Interviewer: The target is the flagellar export chaperone FliS from Kistimonas: MAYSMGSQNKPVAEGYGNTLRHRSMAANQGERLVLVYTTLVNQLMQAQGYMERHMWAAKGETVGRCLDIFTCLQSSLDHDRGGSIAGNLDELYRYCMLRLLQASRSNEPAIIAEIVHLVKTLKSAWDEIV

The starting antibody Fv, numbered sequentially along its heavy chain (HC) and light chain (LC), is: VH: QVQLQQSDAELVKPGASVKISCKASGYPFPTRVIHWVKQKPEQGLEWIGYILHVFEITKYNEKFKGKATLTADKSSSTAYMQLNSLTSEDSAVYFCKMPETPYWGQGTTLTVSS VL: DIVMTQSQKFMSTSLGNRVSVTCKASQNVGGYLAWFQQKPGQSPKTLIYSASNRNSGVPDRFTGSGSGTDFTLTINNVQSEDLAEYFCQQDYILPYTFGGGTKLEIK

Nothing here has been made or measured; all structures and binding effects are predictions.

HC Lys59 lies against target Ala125 and forms a salt bridge with Asp127. Say whether HC K59Y raises predicted binding.

Designer: It doesn't; it lowers it sharply, leaving no reliable pose. Tyrosine cannot supply a positive charge, which probably matters beside this acidic stretch.

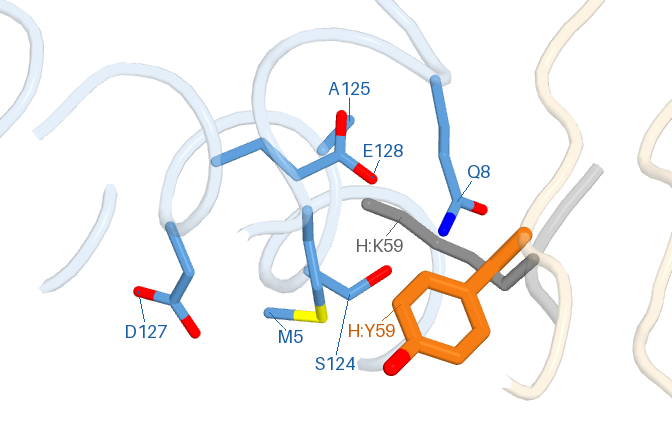
HC K59Y near target Ala125, Asp127 and Glu128, with the old side chain gray, the new one orange and target residues blue. The close-ups each come from a single predicted structure, whose polar contacts are dashed; the text goes by what most predictions agree on, which may be fewer bonds.

Interviewer: LC Tyr49 rests on target Ala113, while LC Ser50 grazes Met45 and Gln48. Should LC Y49T/S50K be avoided?

Designer: Yes, predicted binding drops steeply, and the placement becomes uncertain. Losing the ring or accommodating a long lysine could each be responsible.

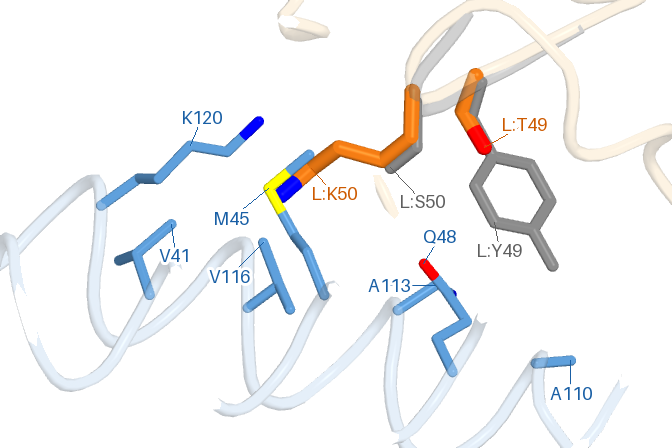
LC Y49T/S50K overlaid on the earlier pose, near target Met45, Gln48 and Ala113.

Interviewer: HC Phe55 sits against target Asn88, Leu89 and Leu92. Characterise the effect of HC F55N on binding.

Designer: Unfavourable: modelled binding suffers badly, with no dependable pose. Small, polar asparagine is presumably a poor cover for two leucines.

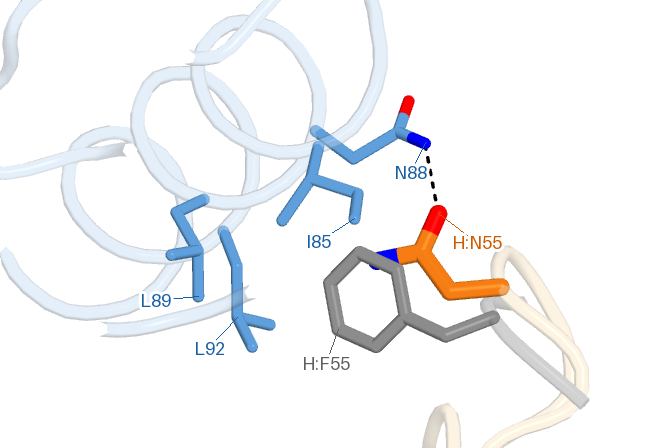
HC F55N beside target Asn88, Leu89 and Leu92.

Interviewer: HC His35 has no steady contact with the target. Say whether HC H35N raises binding.

Designer: It doesn't; the prediction is much weaker and the pose unresolved. Contacts don't explain this, though the histidine may support the neighbouring binding loops.

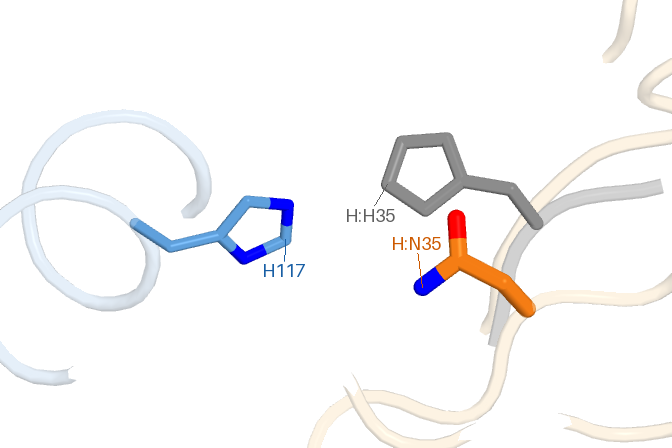
HC H35N with target His117.

Interviewer: HC Phe55 covers that leucine patch, and HC Pro99 touches target His117. Should HC F55I/P99G be avoided?

Designer: Yes, computed binding drops, and no clear pose emerges. Isoleucine stays hydrophobic but lacks the broad ring, while glycine may loosen the loop. Their effects can't be separated.

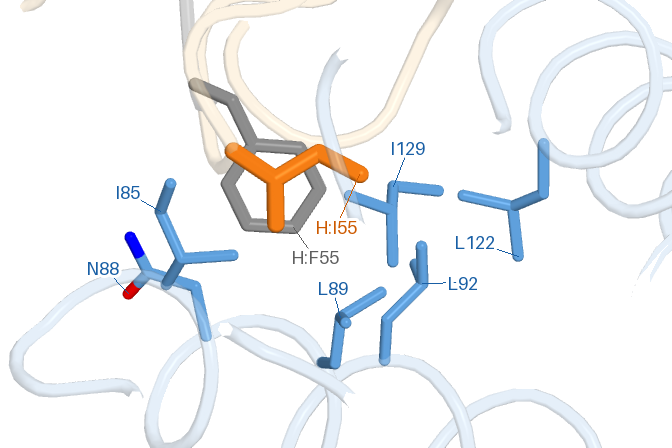
HC F55I overlaid on the earlier pose, near target Asn88, Leu89 and Leu92.

Interviewer: LC Tyr32 meets target Val41, Met45 and Lys120; HC His35 has no regular partner. Characterise the effect of HC H35Y/LC Y32F.

Designer: Unfavourable: predicted binding suffers, and the arrangement is doubtful. Phenylalanine removes only a hydroxyl, but the accompanying change at HC 35 could be the cause.

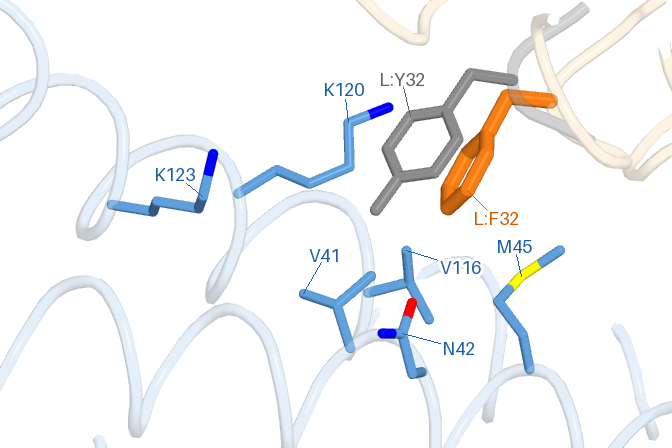
LC Y32F near target Val41, Met45 and Lys120.

Interviewer: HC Lys59 pairs with target Asp127, and LC Asp91 with target Lys120. Say whether HC K59N/LC D91E raises binding.

Designer: It doesn't; modelled binding falls a long way, without a trustworthy pose. Asparagine gives up one salt bridge, and the longer glutamate may misalign the other.

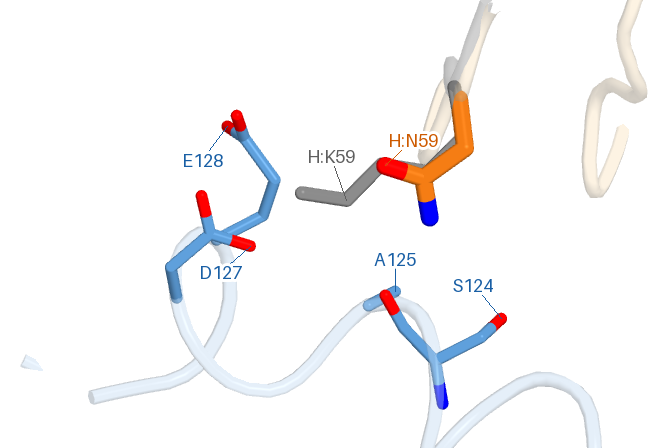
HC K59N overlaid on the earlier pose, near target Ala125, Asp127 and Glu128.

Interviewer: HC Leu52 contacts target Thr121, and LC Tyr49 covers Ala113. Should HC L52V/LC Y49K be avoided?

Designer: Yes, expected binding drops heavily and the pose is unsettled. Valine shortens one contact and lysine puts charge by a small nonpolar residue; either might hurt.

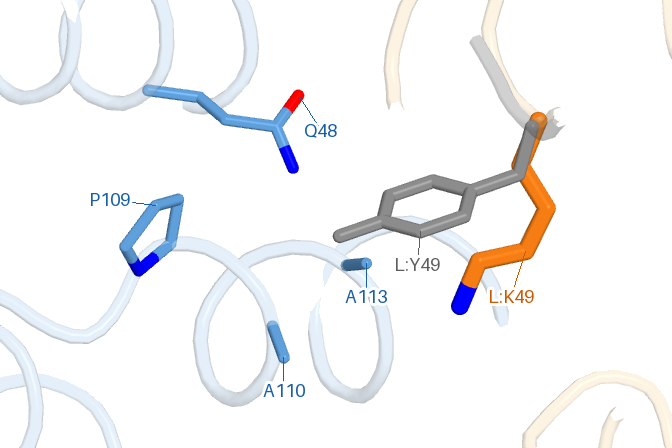
LC Y49K overlaid on the earlier pose, near target Gln48, Ala110 and Ala113.

Interviewer: HC Val33 touches target Thr121, and LC Tyr32 lies across Val41, Met45 and Lys120. Characterise the effect of HC V33E/LC Y32Q.

Designer: Unfavourable: computed binding suffers greatly, with no convincing placement. Both mutations make packing residues more polar, which probably suits these surfaces poorly. The starting antibody remains the best design so far.

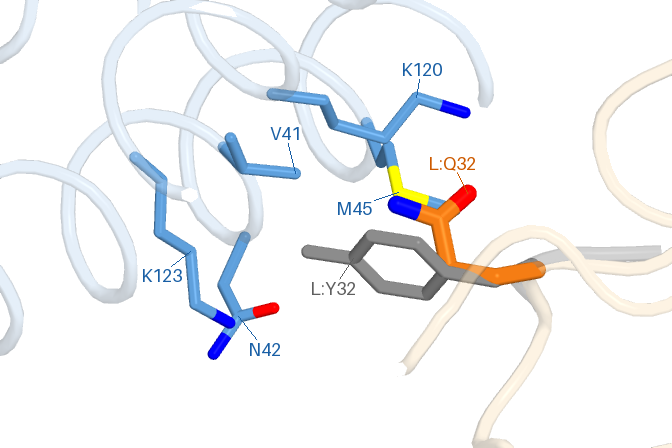
LC Y32Q overlaid on the earlier pose, near target Val41, Met45 and Lys120.

Interviewer: HC Leu52 leans on target Thr121, and LC Asn53 hydrogen-bonds to Gln48. Say whether HC L52W/LC N53S raises binding.

Designer: It does, by a large predicted margin, and both mutations are kept. Tryptophan reaches target Leu92 and Leu122 as well as Thr121, while serine preserves the Gln48 bond. HC Pro28 and Thr31 now meet target Tyr95, and HC Pro30 meets Glu91, although HC Tyr50 loses its bond to the Thr121 backbone. Fuller hydrophobic coverage is a plausible reason, but neither mutation is assessed alone.

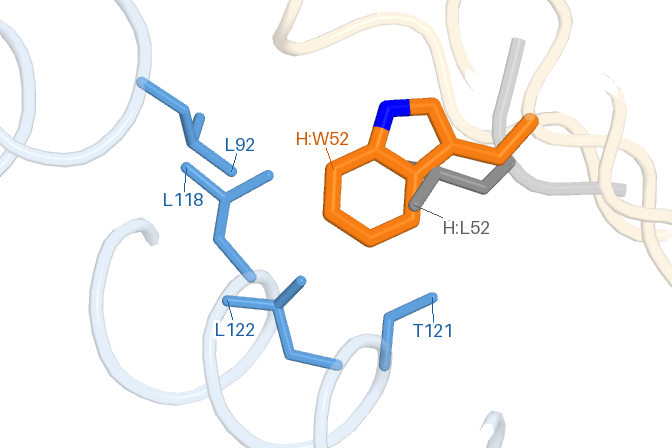
HC L52W among target Leu92, Leu118, Thr121 and Leu122.

Interviewer: HC Glu56 only brushes target Pro11. Should HC E56L be avoided?

Designer: Not necessarily; it's predicted to be about neutral. Leucine also just skims Pro11, and HC Pro28 loses contact with target Tyr95. The position seems too peripheral to matter much, and Glu56 stays.

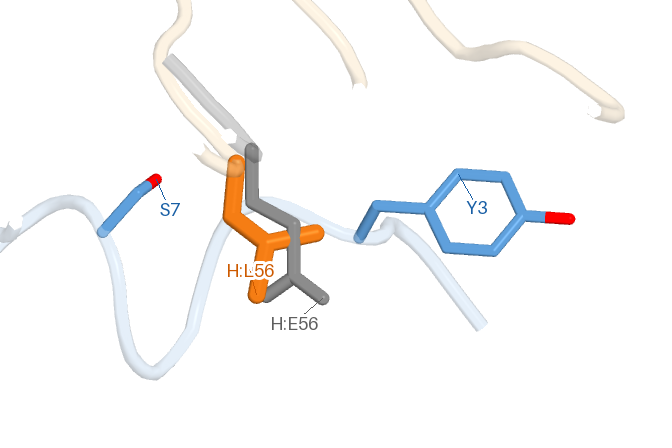
HC E56L with target Tyr3 and Ser7.

Interviewer: HC Glu100 presses against target Glu114, which is also negative. Characterise the effect of HC E100G.

Designer: Favourable: modelled binding improves, making this the best design so far. Glycine's backbone hydrogen-bonds to target His117 and to the Glu114 backbone. LC Asp91 gains bonds to His117 and Lys120, while a few HC contacts with Asn88, Thr121 and Ser124 go. Removing the repulsion probably lets the loop settle against the helix.

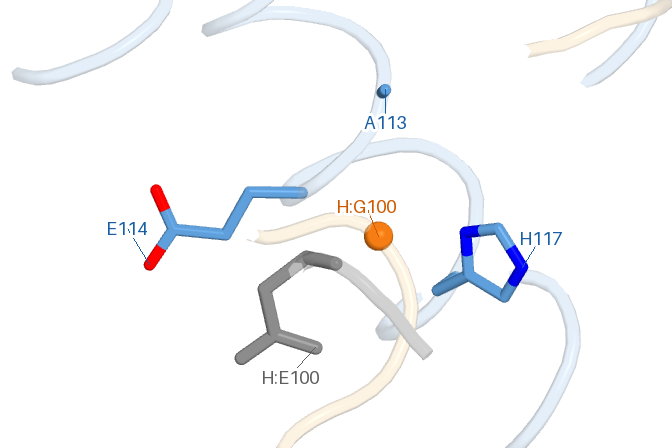
HC E100G beside target Ala113, Glu114 and His117.

Interviewer: HC Val54 rests against target Asn88. LC Asp91 bonds to His117 and Lys120, including a salt bridge to the lysine. Say whether HC V54N/LC D91W raises binding.

Designer: It doesn't; it lowers predicted binding severely, and the pose becomes unreliable. Tryptophan replaces a complementary charge with bulk, though the asparagine may share the blame.

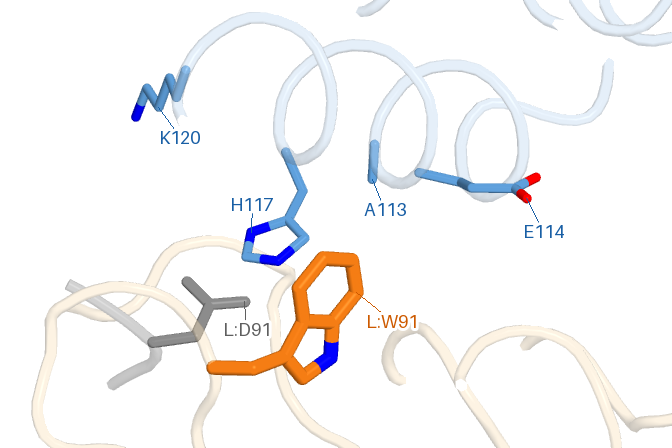
LC D91W near target Glu114, His117 and Lys120.

Interviewer: HC Trp52 covers target Leu92, Thr121 and Leu122, and HC Lys59 now pairs with Glu128. Should HC W52Y/K59F be avoided?

Designer: Yes, computed binding drops dramatically. The antibody is placed elsewhere, with Tyr52 on target Asp68, Ile69 and Cys72, and Phe59 on His22, Ser75 and Ser76. Shrinking the ring while removing the charge may leave the original site too weakly held.

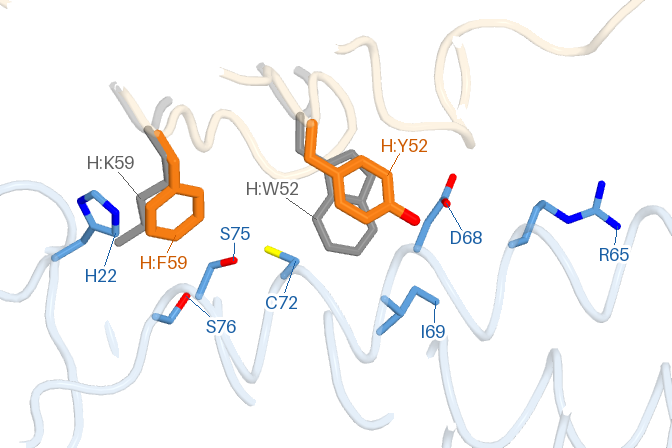
HC W52Y/K59F with the earlier binder superimposed, near target His22, Asp68, Ile69, Cys72, Ser75 and Ser76.

Interviewer: HC Tyr27 hydrogen-bonds to target Glu114, and LC Ser50 now bonds to Gln48. Characterise the effect of HC Y27L/LC S50G.

Designer: Unfavourable: expected binding suffers. Leucine hardly reaches Glu114, and glycine only grazes target Met45. LC Tyr49 picks up Gln48, but LC Asp91 loses its His117 bond. Removing two hydrogen-bonding hydroxyls likely costs more than is recovered.

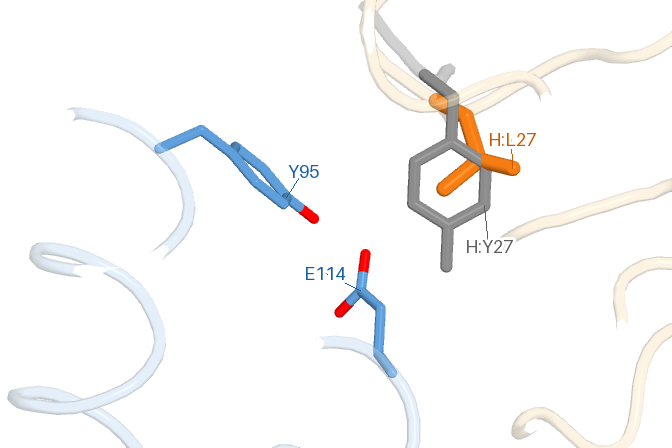
HC Y27L near target Tyr95 and Glu114.

Interviewer: HC Val54 sits against target Asn88. Say whether HC V54L raises binding.

Designer: It doesn't; the predicted loss is large. Leucine keeps the contact and adds a backbone hydrogen bond to Asn88, but HC Pro28 leaves target Tyr95 and HC Gly100 loses its Glu114 bond. Extra bulk may shift the chain, though these contacts hardly explain so big a fall.

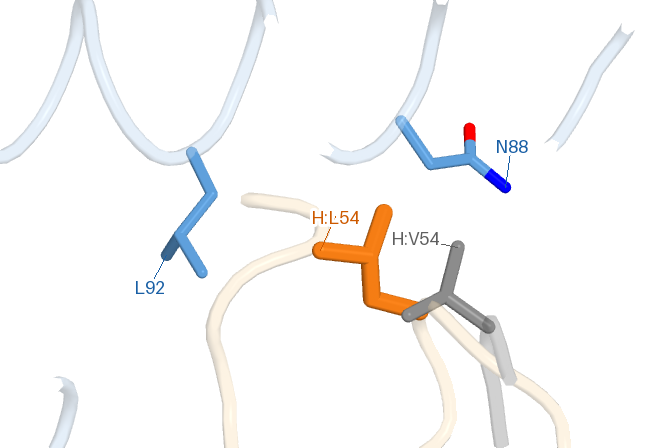
HC V54L beside target Asn88 and Leu92.

Interviewer: HC Pro99 lies against target His117, and LC Ser52 scarcely reaches Glu52. Should HC P99Y/LC S52R be avoided?

Designer: No, it boosts predicted binding, and both mutations stay. Tyrosine keeps the His117 contact, and arginine lies against target Glu52. LC Tyr92 gains a backbone hydrogen bond to Lys120, while LC Tyr32 loses Val41. A broader ring and a positive charge near an acid could both help.

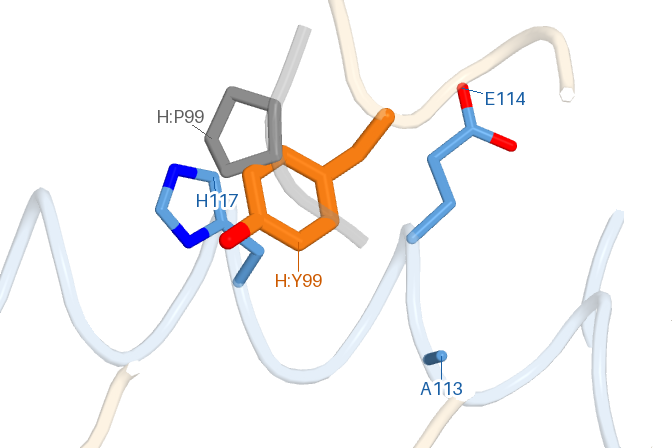
HC P99Y near target Ala113, Glu114 and His117.

Interviewer: Which candidate is best overall?

Designer: That last one, carrying HC L52W/P99Y/E100G and LC S52R/N53S. It has a confidently modelled interface and is predicted to bind far better than the start: VH: QVQLQQSDAELVKPGASVKISCKASGYPFPTRVIHWVKQKPEQGLEWIGYIWHVFEITKYNEKFKGKATLTADKSSSTAYMQLNSLTSEDSAVYFCKMYGTPYWGQGTTLTVSS VL: DIVMTQSQKFMSTSLGNRVSVTCKASQNVGGYLAWFQQKPGQSPKTLIYSARSRNSGVPDRFTGSGSGTDFTLTINNVQSEDLAEYFCQQDYILPYTFGGGTKLEIK

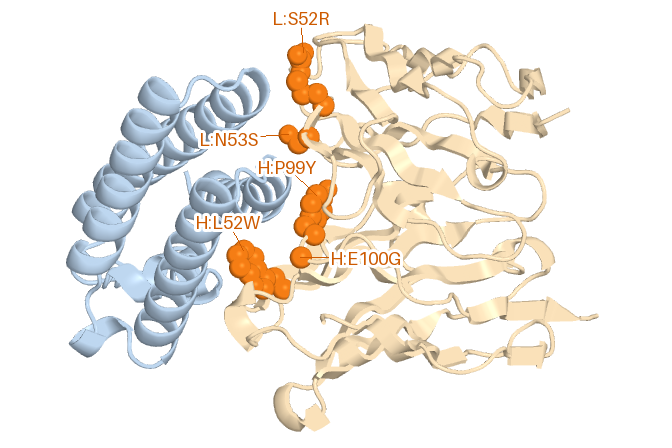
The final complex, with the target pale blue, the binder pale orange and side chains that differ from the start as orange spheres.

Interviewer: What does this target want from a binder?

Designer: The predictions favour large aromatics over its hydrophobic patch: HC Trp52 on target Leu92, Leu118, Thr121 and Leu122, and HC Phe55 on Ile85, Leu89 and Leu92, with compact valine at HC 54. The favoured design also puts tyrosines at HC 27 by target Tyr95 and Glu114, HC 99 by His117, LC 32 by Met45 and Lys120, and LC 49 by Ala113, though these are only varied in pairs.

They favour matched charges too, with HC Lys59 near target Glu128, glycine at HC 100 beside Glu114 and, less certainly, LC Arg52 near Glu52 and LC Asp91 near Lys120. Serines at LC 50 and 53 supply hydrogen bonds to target Gln48 and Glu52. The predictions argue against an acid at HC 100, a small polar residue at HC 55, extra bulk at HC 54, and replacing HC Lys59 or HC His35, even though that histidine makes no steady target contact.